# Tuning a minibinder against a BadM/Rrf2 family regulator

The target, a BadM/Rrf2 family transcriptional regulator from Bacillota: MEIIRRNTEYGIRALLHLALHRQSMVTAGEIAEQQDVPIDFLQKILQKFVKAGMVDSYRGAQGGFSLAKEPQEISVLEVLEILQGKLAVNKCFLGENNGCPRSSECPLKYNWLQLQQKIEAFLKDITLQDLVDQWLGSDDPKGVEEKH

The starting minibinder, 87 residues long: SLRRELREARRRERAARKVSRKYNRVYMGAYNRVKRFLAENPDVSREERRALKRGVKKLWEIASKYRREFMKHFKRYNRIDEELKNQ

Structure prediction before any mutation:
Amino acid sequence: MEIIRRNTEYGIRALLHLALHRQSMVTAGEIAEQQDVPIDFLQKILQKFVKAGMVDSYRGAQGGFSLAKEPQEISVLEVLEILQGKLAVNKCFLGENNGCPRSSECPLKYNWLQLQQKIEAFLKDITLQDLVDQWLGSDDPKGVEEKH
Amino acid sequence: SLRRELREARRRERAARKVSRKYNRVYMGAYNRVKRFLAENPDVSREERRALKRGVKKLWEIASKYRREFMKHFKRYNRIDEELKNQ
Repeated sequence: MEIIRRNTEYGIRALLHLALHRQSMVTAGEIAEQQDVPIDFLQKILQKFVKAGMVDSYRGAQGGFSLAKEPQEISVLEVLEILQGKLAVNKCFLGENNGCPRSSECPLKYNWLQLQQKIEAFLKDITLQDLVDQWLGSDDPKGVEEKH
Repeated sequence: SLRRELREARRRERAARKVSRKYNRVYMGAYNRVKRFLAENPDVSREERRALKRGVKKLWEIASKYRREFMKHFKRYNRIDEELKNQ
């Protein structure tokens, strides 16, 4: 079971394309072609980003899509939650009443809370600007230690 | 009048768009040249590879600056255009 679903991967590709290709406007067709994302899937993804205020959409022959925020204002956690919903390590972190009918009696509840918080903090610390910097050959990715 | 404001906003948007496209072409040209060079020359040192990519990043930053300027004018034009449609 993958934590990062295909929708989120496609969305990150779309946002990175917008950030790297500093054209006036970028069409959904251009993103789909250049990033190998199915156009119908991409259009739904872009609509979610527009509703969330992450991407602006403009109609007309000179229209298209552009980032509504600076790349450093966009976290991977934010993108993930827009596209696939609240990230949860298990059912205890979903839905009403914490999503777990035995939450007061769960022997691992504290451990799962710690894991949940660590994953959220990690993904929140990764921004679209970090991805731009990595793509353009800047320094090593955050949290990765080189070993011999 | 609002129509006069729209015409003026469109002229400013078109001028800023031209400048933004110019710097984007410079950035993309450098991006593509460095990408090709590194693919054809896998033995270049890590130091040289980083220096080439830093140069591309500087051009990305410049293009980003002019894109932000263009976007200010583009948003103003669209706001005025929307106001006219609501009259």

Two binder helices lie across a site comprising the target's A19–M25 segment, strand residues D56, Y58 and S66, nearby E70, and the helix and loop from Q129 onward. All structures and binding effects here are computed predictions, with none measured in the laboratory.

Substitutions always refer to the binder. Each variant is built on the running best, initially the starting design, and compared with it.

## The long face of helix 2

In which direction does S64Q, midway along helix 2, push binding?

Prediction: Downward. Binder S64 hydrogen-bonds to target R22, whereas the glutamine variant has no reliable pose. The longer side chain may not fit where serine makes this bond.

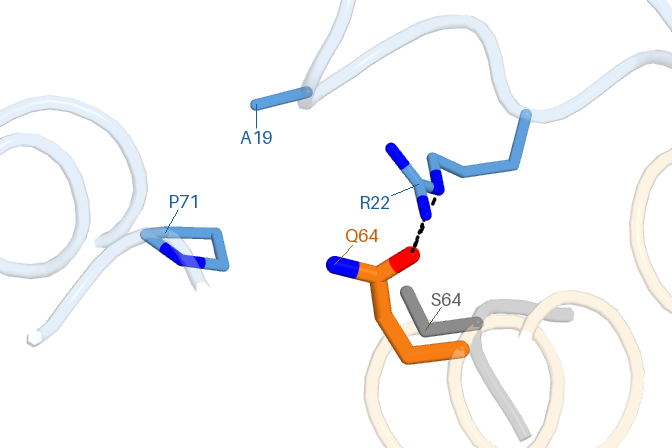
S64Q near target A19, R22 and P71, with the old side chain gray, the new one orange and target residues blue. Dashes in these pictures mark polar contacts in a single prediction; the discussion ignores those that don't recur across predictions.

Does M71S, farther along helix 2, bring about stronger binding than that of the running best?

Prediction: No, binding weakens. Methionine rests against target M25 and Y58; with serine, the binder's placement is uncertain. A small polar group probably leaves this hydrophobic patch uncovered.

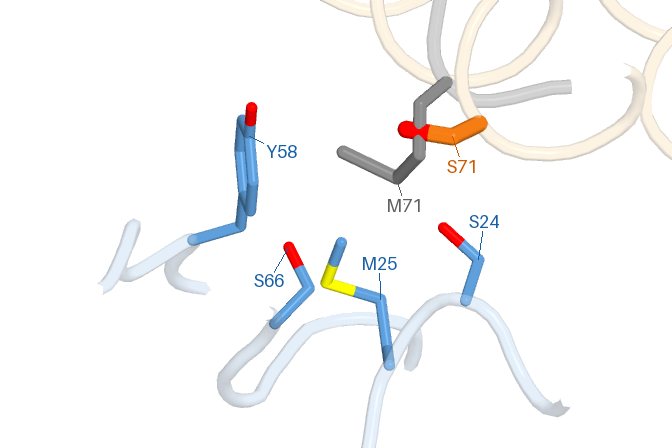
M71S with target S24, M25, Y58 and S66.

Does V56L in helix 2 strengthen binding to the target?

Prediction: No, binding gets weaker. Valine only grazes target L136, yet the leucine variant yields no dependable complex. So light a contact does not explain the loss.

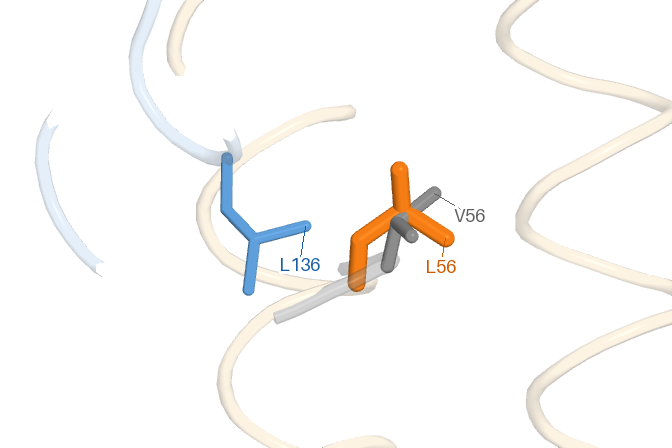
V56L beside target L136.

In which direction does F74L, late in helix 2, push binding?

Prediction: Downward. Phenylalanine lies against target M25 and Y58, and leucine leaves the pose unresolved. Hydrophobicity alone seems insufficient, perhaps because a broad ring covers these residues better.

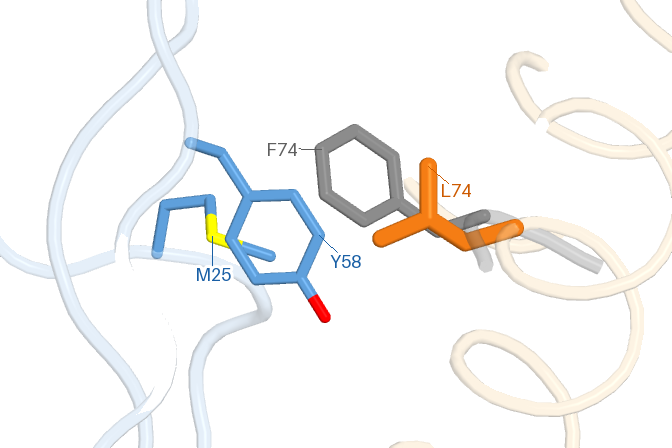
F74L with target M25 and Y58.

Does W60E, in the middle of helix 2, give stronger binding than the running best?

Prediction: No, binding weakens greatly. Tryptophan hydrogen-bonds to the backbone of target A19 and contacts R22, Q129, V132 and L136. The glutamate variant cannot be placed with confidence. It likely suffers from losing both the ring and its hydrogen-bond donor while bringing charge to a partly nonpolar surface.

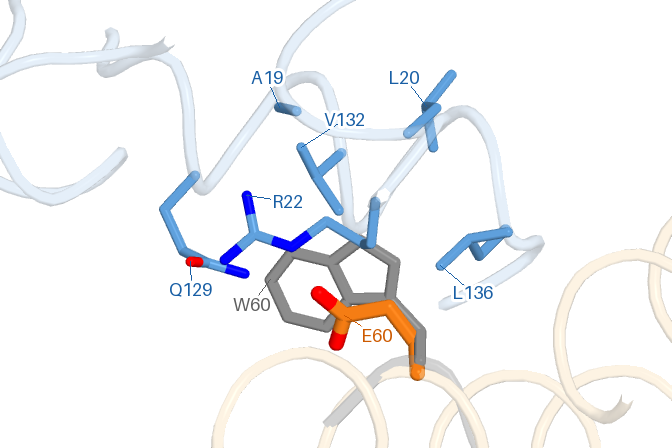
W60E, laid onto the earlier design's pose, amid target A19, L20, R22, Q129, V132 and L136.

Does K57F in helix 2 strengthen binding?

Prediction: No, binding gets weaker. Lysine forms a salt bridge with target D133. Phenylalanine cannot, which plausibly explains why no clear binding arrangement emerges. The starting design remains the running best.

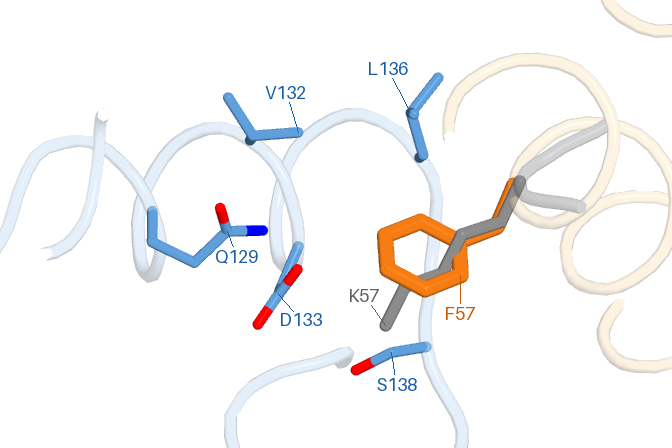
K57F near target Q129, V132, D133, L136 and S138.

In which direction does R67H in helix 2 push binding?

Prediction: Upward. Arginine hydrogen-bonds to target S66 but presses its positive charge close to target R22. Histidine, usually neutral, still touches R22 and bonds to the target's Q23 backbone instead. Relief of charge repulsion is the likely benefit. Elsewhere, binder R17 gains a hydrogen bond to target S24, while binder W60 loses contact with R22. R67H is carried forward.

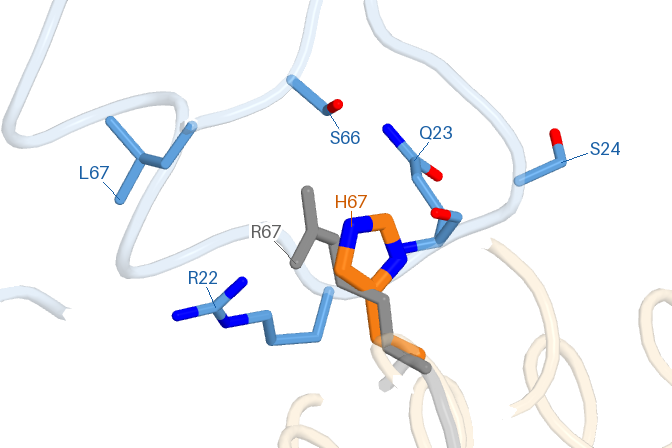
R67H with target R22, Q23, S24, S66 and L67.

## Helix 1 and the start of helix 2

Do R17Q, N24L and Y27I, all in helix 1, bring about stronger binding than that of the running best?

Prediction: No, binding weakens sharply. Binder R17 hydrogen-bonds to target S24 and Q62, while N24 and Y27 bond to the backbones of target R22 and L20, respectively. The variant has no trustworthy pose. Leucine and isoleucine side chains cannot make such bonds and glutamine has less reach than arginine, but the three effects cannot be separated.

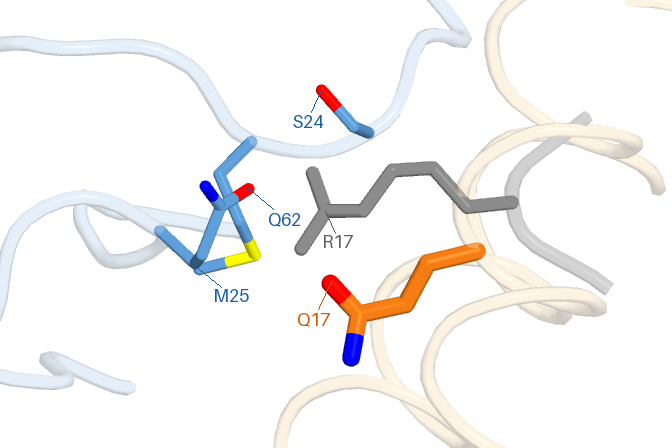
R17Q, laid onto the earlier design's pose, near target S24, M25 and Q62.

Does R50K, early in helix 2, strengthen binding?

Prediction: No, binding stays about the same. Neither side chain makes lasting contact with the target, and both are positive, so the interface presumably changes little. R50 stays.

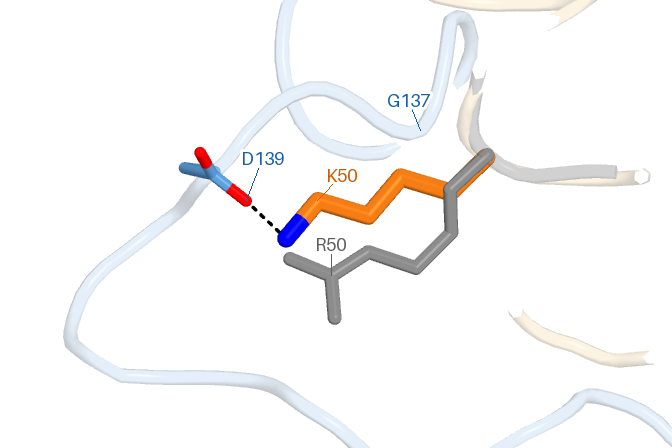
R50K near target G137 and D139, with the old binder laid onto the new pose.

In which direction does Y31V in helix 1 push binding?

Prediction: Steeply upward. Tyrosine hydrogen-bonds to target W135 and leans on both W135 and L136; valine keeps only the packing against W135. However, binder S20 gains a hydrogen bond to the target's R22 backbone, and binder N24 gains one to target Q23, although binder R17 loses some contacts. The smaller side chain may let the helix seat better. Y31V is carried forward.

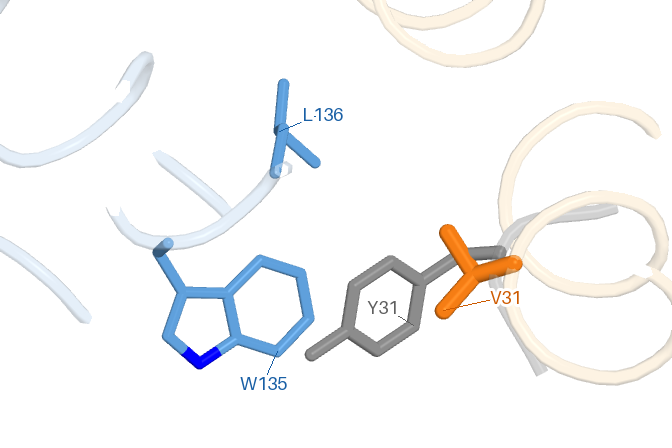
Y31V beside target W135 and L136.

Do R21Q, Y23H and K35R in helix 1 give stronger binding than the running best?

Prediction: Yes, stronger binding results. Binder position 21 touches target Q23 before and after, and position 23 has no persistent contact in either form. Where lysine merely brushes target W135, R35 hydrogen-bonds to the backbones of W135 and S138 and contacts S138 and V144. Binder R49 and K53 also gain salt bridges to target D139, and binder M28 reaches W135. Arginine's multiple donors suit backbone carbonyls, but no single substitution can take the credit. All three are carried forward.

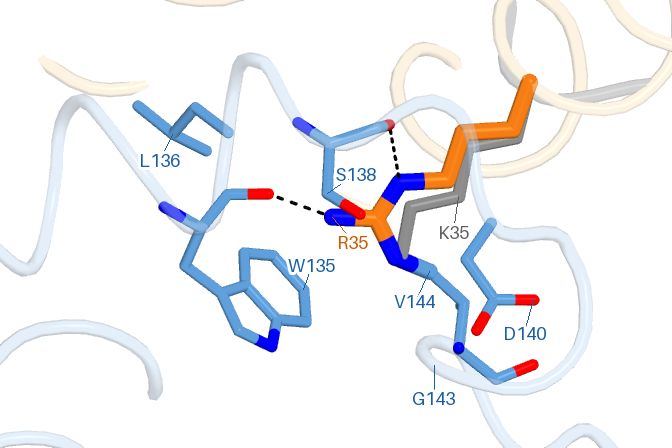
K35R near target W135, L136, S138, D140, G143 and V144, with the old binder laid onto the new pose.

Does R35E, late in helix 1, strengthen binding?

Prediction: No, binding gets much weaker. Arginine's bonds to the target's W135 and S138 backbones vanish, and glutamate finds no stable partner. The bridge from binder R49 to target D139 also goes. Glutamate cannot donate to carbonyls, and this acidic target loop probably repels it. R35 stays.

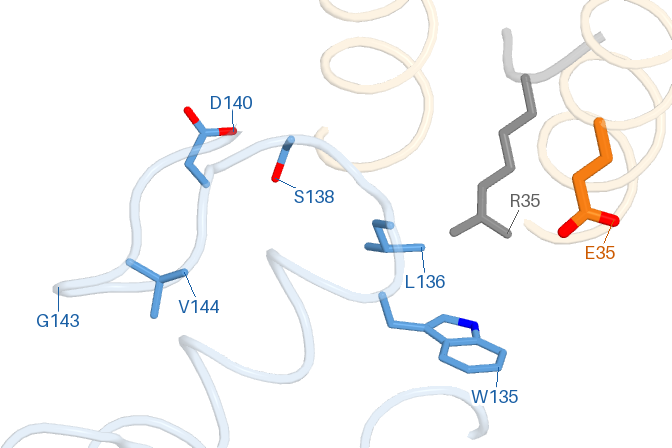
R35E with target W135, L136, S138, D140, G143 and V144.

## Around the target's R22 and D139 loops

In which direction do W60Y, A63W and H67D in helix 2 push binding?

Prediction: Downward. Tyrosine keeps tryptophan's contacts with target V132 and L136 but loses P71, Q129 and the A19 backbone bond. Binder W63 covers target L20, H21 and R22, where alanine only skims R22. Binder D67 adds a salt bridge to R22 and trades histidine's backbone bond, by now to target S24, for one to Q23. Meanwhile, binder S20 and N24 lose their bonds to the R22 backbone. The new contacts apparently fail to repay the losses, though no one substitution can be blamed.

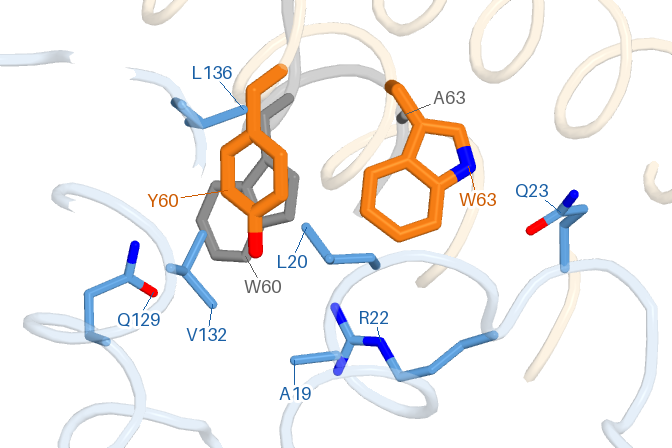
W60Y and A63W amid target A19, L20, R22, Q23, Q129, V132 and L136.

Does K53S in helix 2 bring about stronger binding than that of the running best?

Prediction: No, binding weakens. Serine preserves lysine's packing and backbone hydrogen bond at target G137 but loses the salt bridge to D139. Binder R35 also loosens its hold on target S138 and V144. Positive charge and reach both seem useful here.

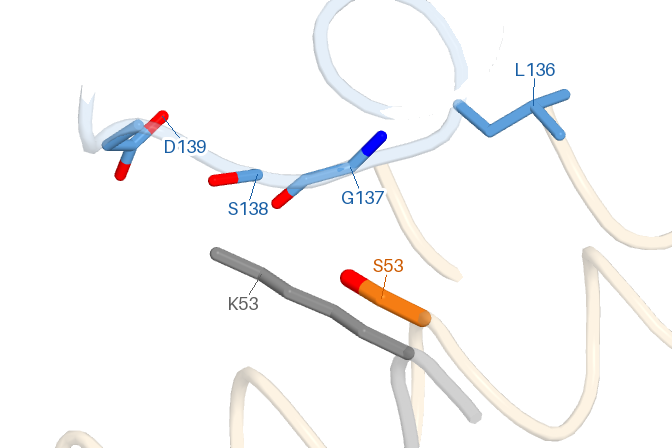
K53S with target L136, G137, S138 and D139.

Does H67Q in helix 2 strengthen binding?

Prediction: No, binding stays about the same. Like histidine, glutamine lies against target R22 and hydrogen-bonds to the S24 backbone. This supports the inference that the position needs a polar group without positive charge, and that the ring is dispensable. H67 stays.

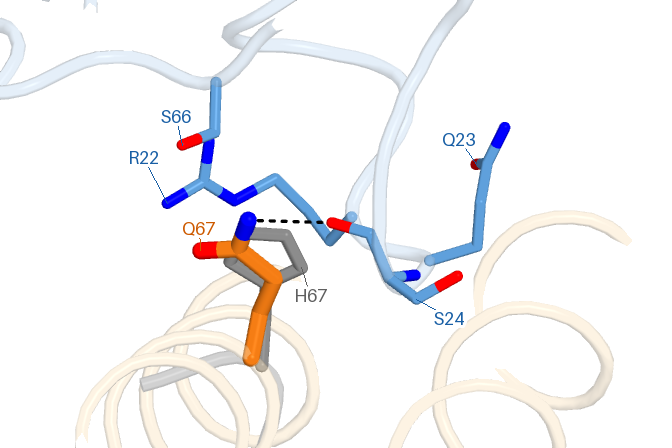
H67Q near target R22, Q23, S24 and S66.

In which direction does R49L, early in helix 2, push binding?

Prediction: Steeply downward. Arginine pairs with target D139, while leucine makes no sustained contact. Binder M28 and R35 also lose interactions with target W135, suggesting that the salt bridge steadies this whole end of the interface.

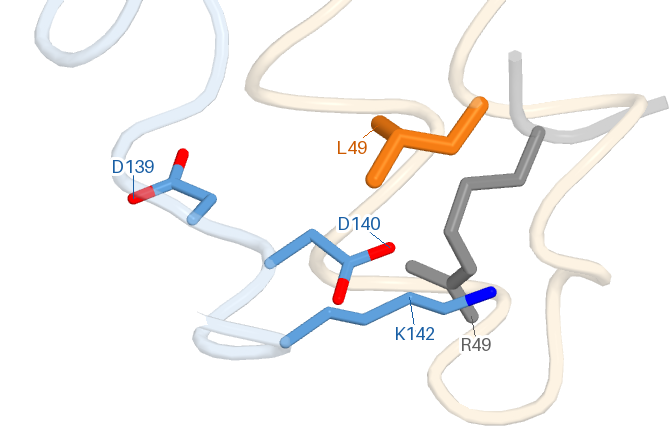
R49L with target D139, D140 and K142.

Do Q21A and M28H in helix 1, with V56I in helix 2, give stronger binding than the running best?

Prediction: No, binding weakens greatly. Alanine gives up glutamine's contact with target Q23. Histidine keeps methionine's contact with target H21 but loses W135. Isoleucine hardly reaches target L136, against which valine packs in the running best. Binder S20 and N24 lose their bonds to the target's R22 backbone, although binder H67 gains one. Poorer packing across both helices may be responsible, but the individual shares are unknown.

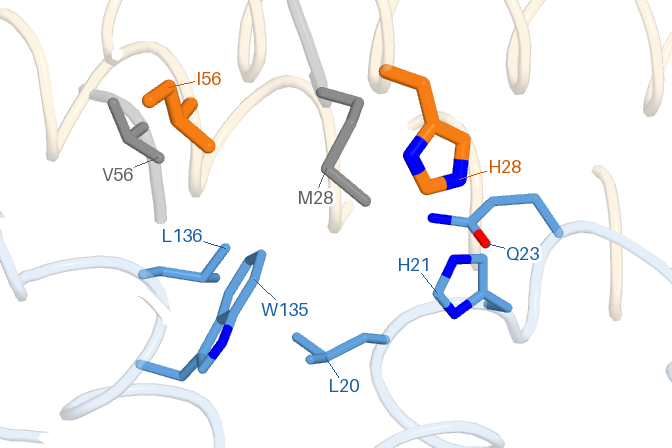
M28H and V56I near target L20, H21, Q23, W135 and L136.

## The whole interface

The overall best design carries R21Q, Y23H, Y31V, K35R and R67H. Its interface is modelled with confidence, and it is predicted to bind far better than the starting design.

Its sequence: SLRRELREARRRERAARKVSQKHNRVYMGAVNRVRRFLAENPDVSREERRALKRGVKKLWEIASKYHREFMKHFKRYNRIDEELKNQ

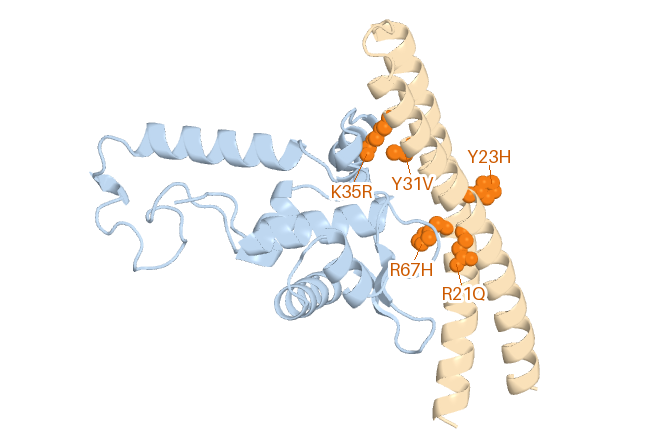
The final complex, with the target pale blue, the binder pale orange and side chains that differ from the start as orange spheres.

What does this target want from a binder? The predictions favor large hydrophobic anchors: tryptophan at binder position 60, against target V132 and L136 and bonded to the A19 backbone, and M71 and F74 over target M25 and Y58. They favor compact side chains nearby, with valine over tyrosine at 31, valine over leucine at 56, and serine over glutamine at 64.

They also favor charge matched to the local surface. Binder R49 and K53 pair with target D139, K57 pairs with D133, and R35 donates hydrogen bonds to the W135 and S138 backbones. Beside target R22, position 67 does best with histidine or glutamine. Binder R17, N24 and Y27 supply further hydrogen bonds, and Q21 and M28 add packing, though these were tested only in groups.

The changes to avoid, by these predictions, are acid at 35 or 60, arginine at 67, smaller residues at 71 or 74, and loss of the positive charges facing the target's aspartates.